The binder covered a largely helical surface on glutamyl-tRNA amidotransferase from Candidatus Komeilibacteria, where nonpolar side chains lay among arginines and glutamates. The target chain may represent a single domain of that protein. Every structure and binding effect described here was predicted by computation, and none was measured in a laboratory.

Target sequence: MQLIHRIEQDLLVSLKAREQERIGALRMLKNALKNFAIEKRTPMESLTDEQVVSIVRQEVKRRKESMFAFESGGRLDLVARERAELGILETYLPPALAADDLEAVIREVVAERKLSPPYQFGAVMGPVVKKIAGRADGTTVKAAVEAFIAKSA

Starting sequence of the 90-residue minibinder: GKKVGNYVIYVAKVKKKNKYLARIEKIDEETGDVAVARMMIPEKEVDNIDELFDDFLNAINVKEDEDIITKKEAKELLKEVVKEIKELKK

This is the structural model for those sequences.
Amino acid sequence: MQLIHRIEQDLLVSLKAREQERIGALRMLKNALKNFAIEKRTPMESLTDEQVVSIVRQEVKRRKESMFAFESGGRLDLVARERAELGILETYLPPALAADDLEAVIREVVAERKLSPPYQFGAVMGPVVKKIAGRADGTTVKAAVEAFIAKSA
Amino acid sequence: GKKVGNYVIYVAKVKKKNKYLARIEKIDEETGDVAVARMMIPEKEVDNIDELFDDFLNAINVKEDEDIITKKEAKELLKEVVKEIKELKK
Repeated sequence: MQLIHRIEQDLLVSLKAREQERIGALRMLKNALKNFAIEKRTPMESLTDEQVVSIVRQEVKRRKESMFAFESGGRLDLVARERAELGILETYLPPALAADDLEAVIREVVAERKLSPPYQFGAVMGPVVKKIAGRADGTTVKAAVEAFIAKSA
Repeated sequence: GKKVGNYVIYVAKVKKKNKYLARIEKIDEETGDVAVARMMIPEKEVDNIDELFDDFLNAINVKEDEDIITKKEAKELLKEVVKEIKELKK
């Protein structure tokens, strides 16, 4: 089932169950997806999983910023609320890669592209990011690629 | 949070930055439906309601369909958000 259809179904289920935190998170996500679809001049039903994951990551980032702001203001009740919504959004992201799996992806990229030491950061980083498809954040991927290059120098 | 009609607004200053986060909730107690909007407001823009108003509408409404909030309600809520921000500056 496409990710966009799963989100729609989950919102319907949440409304019937009156799960307020889930309703709020999914309504915000649906609104973001709809606005994106309008900007791309495409039906929302036609959004690819990659496009949906990209939007989910933006919403996750916004929730993390909100949590930081509310925590800084001593509003732990709102931090808990934002954290619950963050957890709901994260269920639509691919599973996070373990460190060993990330290194394995880097080795695959290097082998597939027939790269040799000394490795050029950009020649490794770009294909790795594409192959990861969002299963690790960019900072984590950058650090892993840098470590891989340093180990192989 | 501060209740304004059918809405609850929350405002917090982003630590070590010159901006504020606003969270606005509307709960339909009969259906259980929930609308939530979040908006980051730079301190320098707090008095520029016209600029904030368009960003606020985009944060809470869907562009094509079923507006969650009327323009009149949105303007009233934004004025209350600005008021709460100014209270935090004291």

The binder laid three strands and several loops across this surface. Its Ala12, Leu21 and Arg23 gathered around the target's Phe70, while its loops reached toward the target's Arg18, Lys34 and Asn35. The starting sequence served as the best design so far until a mutant surpassed it.

Scoring arginine in place of the binder's Glu25 suggested poorer binding. On the third strand, the glutamate had formed a salt bridge with the target's Arg81. The mutant could not be placed reliably on the target, so its contacts were unknown, but the swap presumably turned an attraction into a repulsion.

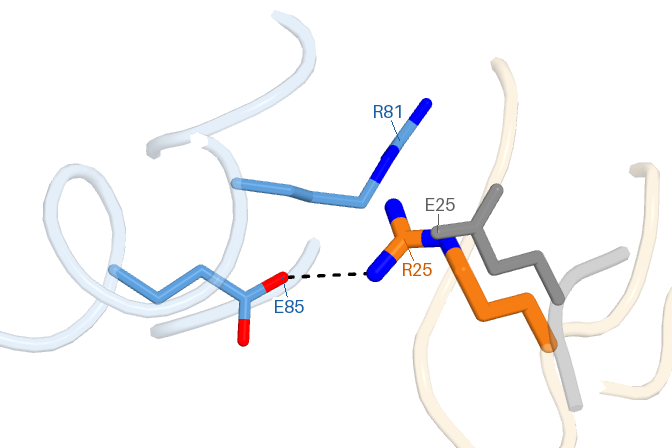
Arginine (orange) in place of Glu25 (gray), with target residues Arg81 and Glu85 in blue. Here and below, any dashes link polar atoms that lie close in one sampled model; some don't hold up in repeat predictions, and the text doesn't count them.

Isoleucine in place of Arg23, on the same strand, left the design a weaker predicted binder. The arginine had done two jobs, resting against the target's Phe70 and Arg81 while forming salt bridges with Glu82 and Glu85. No dependable arrangement emerged for the mutant, whose short, nonpolar side chain had nothing to offer the two acids.

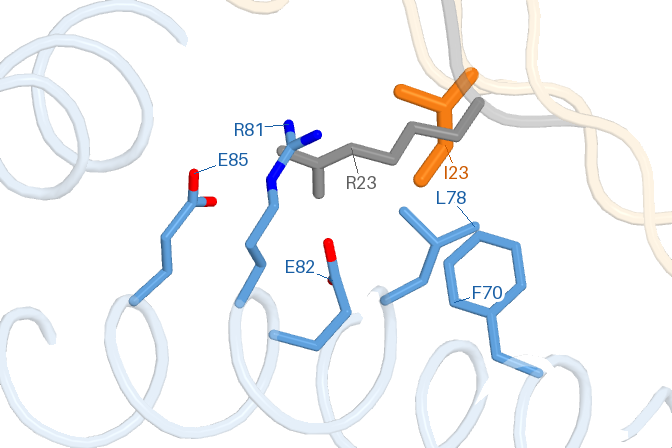
Isoleucine in place of Arg23, with target Phe70, Leu78, Arg81, Glu82 and Glu85.

With glutamine in place of Arg23, predicted binding suffered greatly, and the binder's position was again uncertain. Glutamine can donate hydrogen bonds but lacks the charge and reach of arginine, so polarity alone seemed insufficient beside the target's Glu82 and Glu85.

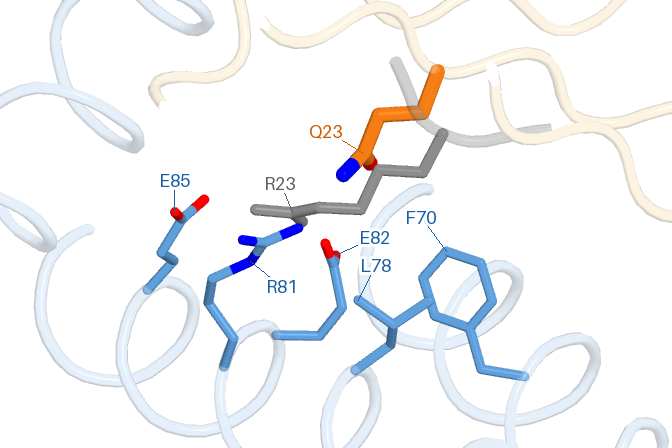
Glutamine in place of Arg23, with target Phe70, Leu78, Arg81, Glu82 and Glu85.

The computed effect of glutamine in place of Glu64 was about neutral. This binder loop residue exchanged a contact with the target's Ile38 for one with Lys34. The glutamate had formed no salt bridge, which may explain why its charge was dispensable.

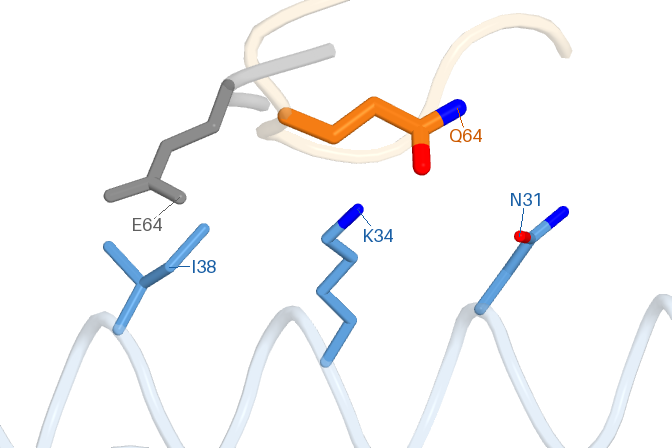
Glutamine in place of Glu64, with target Asn31, Lys34 and Ile38.

Benchmarked against the best design so far, the mutant with tryptophan in place of Arg23 ranked lower for predicted binding. A large ring could in principle lie against the target's Phe70, but it could not replace the salt bridges to Glu82 and Glu85. The complex had no trustworthy geometry.

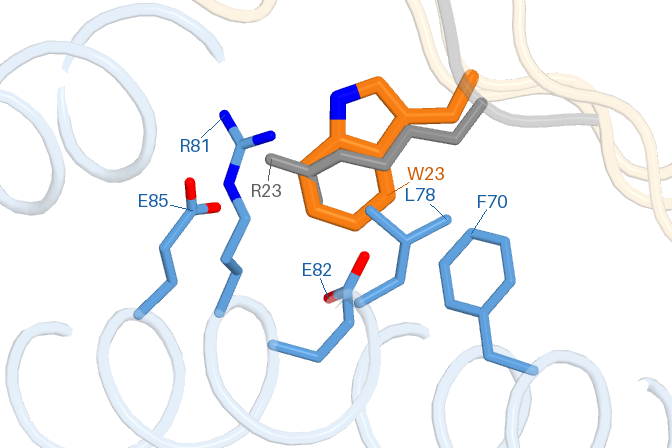
Tryptophan in place of Arg23, with target Phe70, Leu78, Arg81, Glu82 and Glu85.

Scoring tyrosine in place of Arg23 suggested poorer binding, once more without a reliable placement. Tyrosine combined a ring with a hydroxyl group, yet it too was uncharged. Aliphatic, polar and aromatic replacements had all fallen short, pointing to a need for positive charge opposite the target's Glu82 and Glu85.

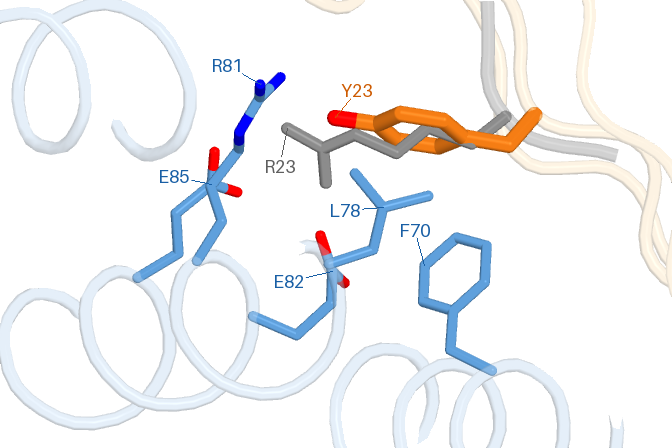
Tyrosine in place of Arg23, with target Phe70, Leu78, Arg81, Glu82 and Glu85.

Glutamate in place of Arg38 made the design a far stronger predicted binder. On the binder's fourth strand, the arginine had bridged to the target's Glu82 and Glu85 but had also pressed against the like-charged Arg63. Glutamate formed a salt bridge with Arg63 and a hydrogen bond with Ser66, although it now lay near the like-charged Glu82. The whole binder shifted: its Tyr10 lost a hydrogen bond to the target's Arg81 and met Arg75, and its Val14 left Ala69. Relief of the repulsion at position 38 was a plausible cause of the gain, though the new placement may have contributed. This mutant became the best design so far.

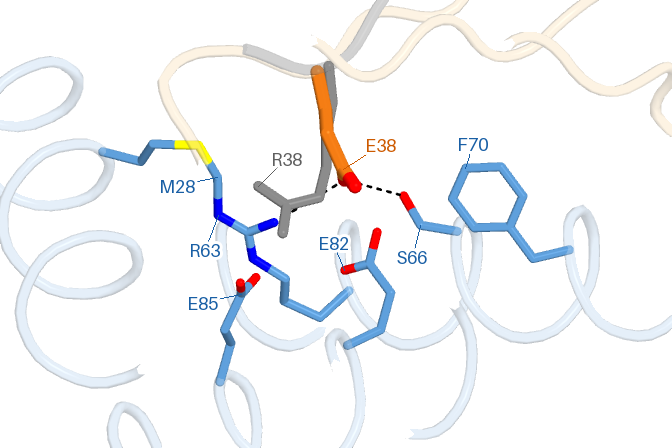
Glutamate in place of Arg38, with target Met28, Arg63, Ser66, Phe70, Glu82 and Glu85.

With phenylalanine in place of Met40, farther along that strand, predicted binding improved. Both side chains rested against the target's Glu65, so no new partner explained the result. The rigid ring may have covered the nonpolar stem of that glutamate better than flexible methionine did. The swap was carried forward with Glu38.

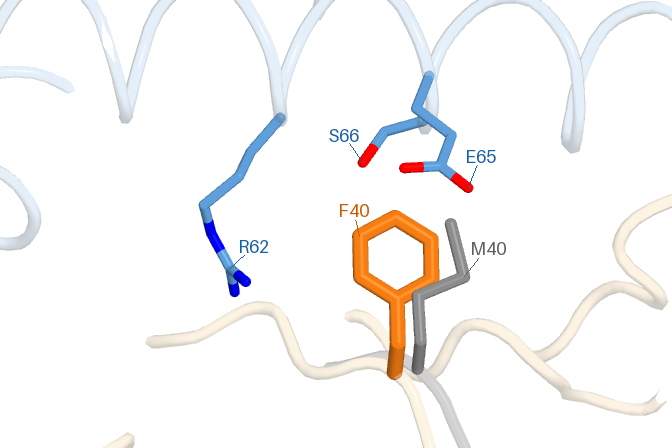
Phenylalanine in place of Met40, with target Arg62, Glu65 and Ser66.

The computed effect of leucine in place of the binder's Glu38 was unfavorable. Leucine kept a backbone hydrogen bond to the target's Arg62 and lay against Arg63 and Ser66, but the hydrogen bond to Ser66 disappeared, as did some binder loop contacts with Arg18 and Gln20. Removing the acid from beside the target's Glu82 evidently did not compensate, suggesting that this arginine-flanked spot preferred a carboxylate to nonpolar bulk.

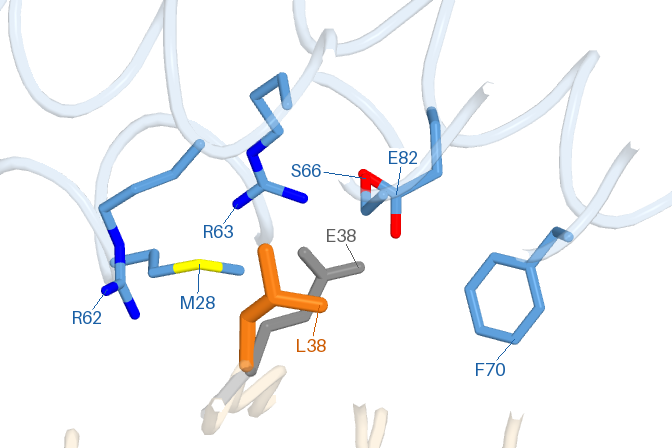
Leucine in place of Glu38, with target Met28, Arg62, Arg63, Ser66, Phe70 and Glu82.

Against the best design so far, the mutant with glutamine in place of Val11 ranked lower for predicted binding. Either residue on the binder's second strand only grazed the target's Phe70, and elsewhere the binder's Thr31 lost touch with Gln20. These contacts explained little. Valine favors strands, so the cost may have arisen within the binder's own fold.

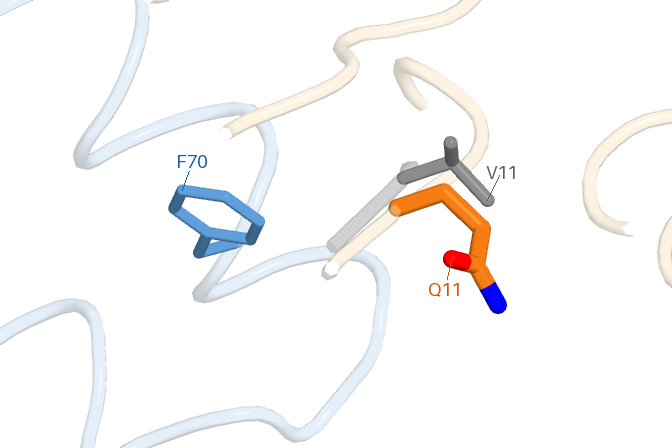
Glutamine in place of Val11, with target Phe70.

Scoring glycines in place of both Ala37 and Asn61 suggested better binding. Before and after, position 37 on the fourth strand merely brushed the target's Met28, as loop position 61 did Asn31. The binder's Lys63 gained a hydrogen bond to the target's Asn35, while its Glu30 lost some contact with Arg18. Glycine may have let the backbone settle differently, but neither swap was tested alone, so neither could be credited. Both joined the best design so far.

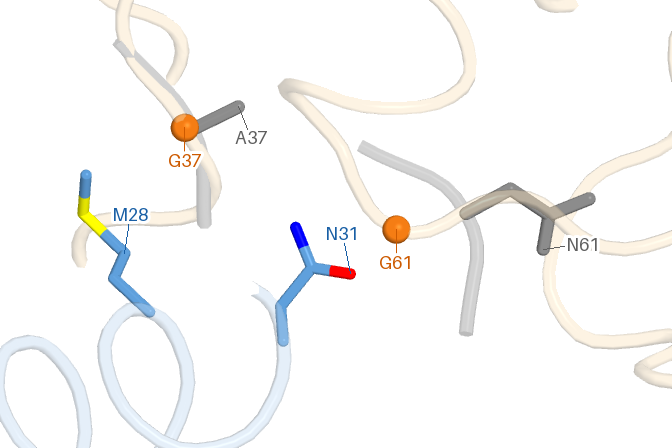
Glycines in place of Asn61 and Ala37, with target Met28 and Asn31.

Arginine in place of Lys19, together with asparagine in place of Glu66, left the design about an equally good predicted binder. On the third strand, Arg19 turned a marginal contact with the target's Glu65 into a salt bridge, and the binder's Phe40 also reached Arg62. Loop position 66, however, gave up its salt bridge with the target's Lys34. Gain and loss may have cancelled, or both may have mattered little. Neither swap was kept.

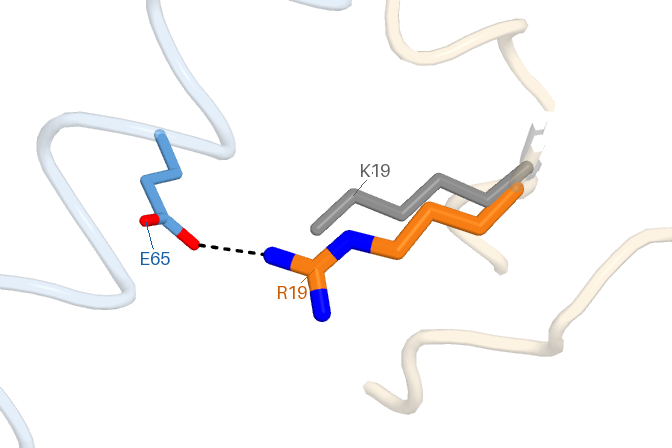
Arginine in place of Lys19, with target Glu65.

With glutamine in place of Ala12, predicted binding was essentially unaffected. Both residues on the second strand lay against the target's Ala69 and Phe70. The site apparently had room for a longer side chain without rewarding it, and alanine stayed.

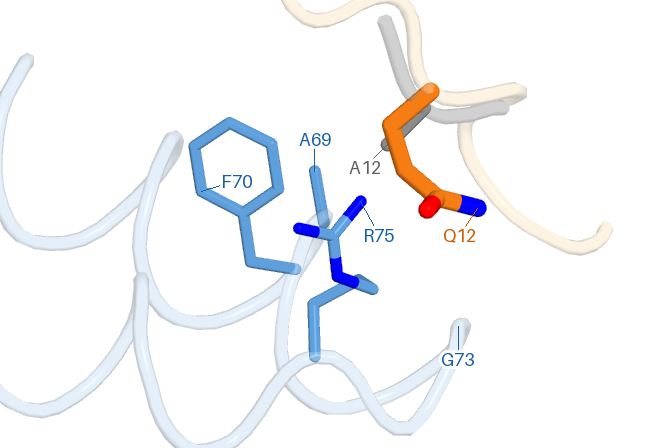
Glutamine in place of Ala12, with target Ala69, Phe70, Gly73 and Arg75.

The computed effect of aspartate in place of Tyr10, on the same strand, was about neutral. The tyrosine had rested against the target's Phe70, Arg75 and Leu78. Aspartate still touched Phe70 and Leu78 and formed a salt bridge with Arg75, so charge pairing may have made up for the lost ring. Tyrosine was retained.

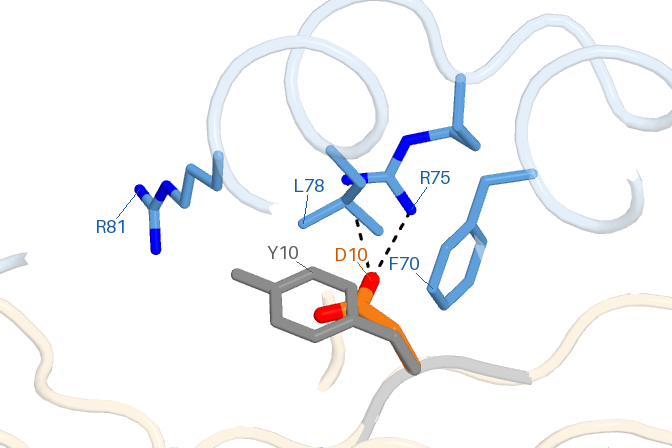
Aspartate in place of Tyr10, with target Phe70, Arg75, Leu78 and Arg81.

Compared with the best design so far, the mutant with phenylalanine in place of Leu21 ranked far lower for predicted binding. This third-strand position still met the target's Ser66, Ala69 and Phe70, but the binder moved. Its Tyr10 left Arg75, its Ala12 left Ala69 and its Glu30 lost a salt bridge with Arg18, while its Arg23 came near the like-charged Arg81. The ring was probably too bulky for a space that leucine fitted, and new contacts by the binder's Tyr10 and Val14 did not make up the loss.

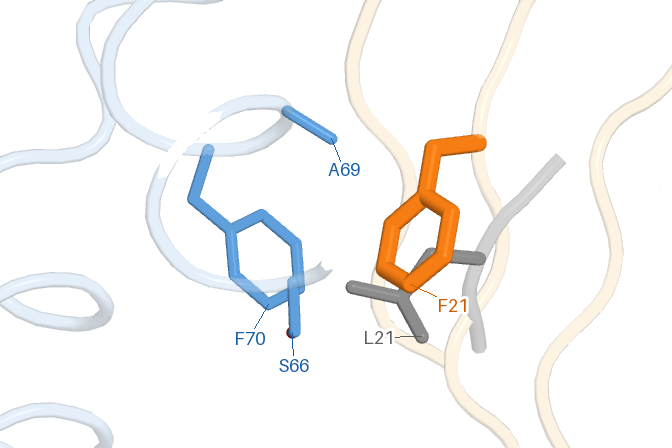
Phenylalanine in place of Leu21, with target Ser66, Ala69 and Phe70.

Scoring arginine in place of Glu38, together with methionine in place of Phe40, suggested far poorer binding. These swaps restored two of the binder's starting residues. Arg38 hydrogen-bonded to the target's Ser66 and bridged to Glu82, but again crowded the positive Arg63, while Met40 still touched Glu65. The loss agreed with the earlier single swaps at both positions. Because the bond to Ser66 survived, charge seemed the more important feature at position 38.

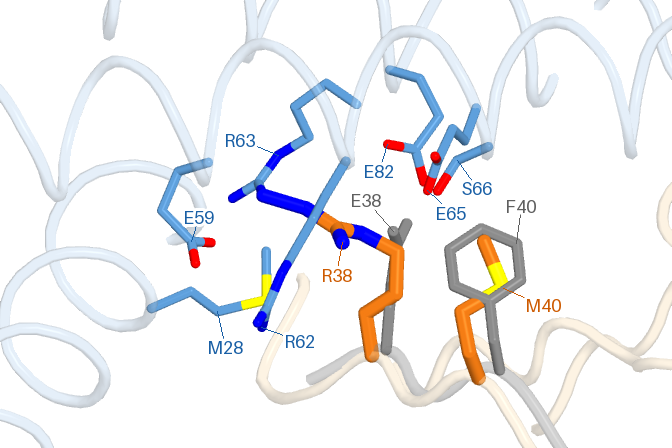
Arginine in place of Glu38 and methionine in place of Phe40, with target Met28, Glu59, Arg62, Arg63, Glu65, Ser66 and Glu82.

Proline in place of Ala12, combined with alanine in place of Glu66, left the design a weaker predicted binder. Proline kept the contacts with the target's Ala69 and Phe70, whereas alanine lost the salt bridge to Lys34. Proline lacks a backbone amide hydrogen and may have disturbed the strand. The bridge had been lost before without a net penalty, but also in a double mutant, so the cause remained unresolved.

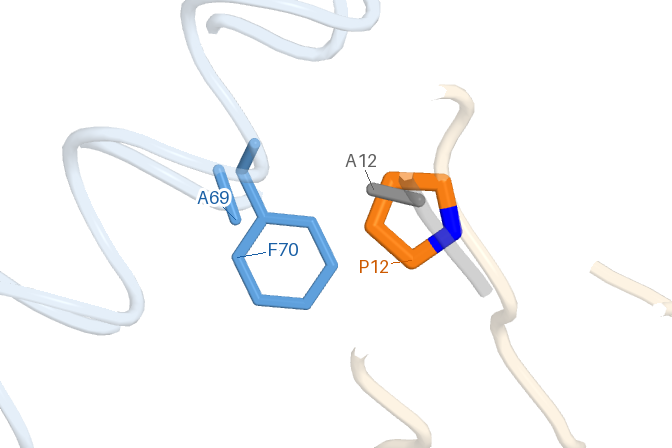
Proline in place of Ala12, with target Ala69 and Phe70.

With tryptophan in place of Glu30, predicted binding was largely unchanged. In this binder loop, a salt bridge to the target's Arg18 gave way to contact between the ring and the same arginine. Aromatic rings can associate favorably with arginine, which may have made the exchange an even one. Glutamate stayed.

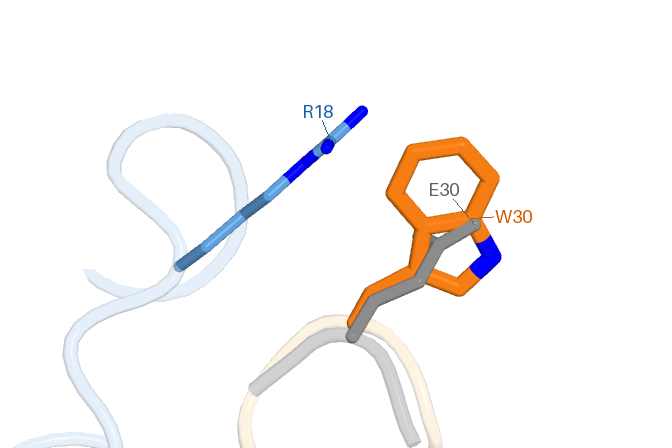
Tryptophan in place of Glu30, with target Arg18.

The best design overall carried glutamate in place of Arg38, phenylalanine in place of Met40, and glycines in place of Ala37 and Asn61. It was predicted to bind far better than the starting design, and its interface was modelled with confidence.

Final sequence: GKKVGNYVIYVAKVKKKNKYLARIEKIDEETGDVAVGEMFIPEKEVDNIDELFDDFLNAIGVKEDEDIITKKEAKELLKEVVKEIKELKK

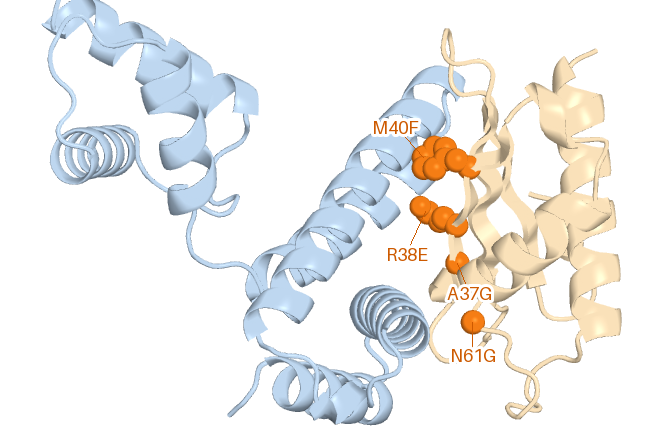
The final complex, with the target in pale blue, the binder in pale orange and the side chains that differ from the start as orange spheres.

For this target, the predictions favored charges matched to their immediate neighbors on the binder's strands: arginine at 23 facing the target's Glu82 and Glu85, glutamate at 25 facing Arg81, and glutamate at 38 near Ser66 and Arg63, even though its salt bridge to Arg63 was absent from the final model. They also favored leucine at binder position 21 against the target's Ser66, Ala69 and Phe70, phenylalanine at 40 against Glu65, valine at 11, and glycines at 37 and 61 as a pair. Binder positions 10, 12, 30 and 64 each tolerated a different side chain. The predictions argued against uncharged residues at 23, arginine at 25 or 38, leucine at 38, a phenyl ring at 21, glutamine at 11, and proline at 12 combined with alanine at 66.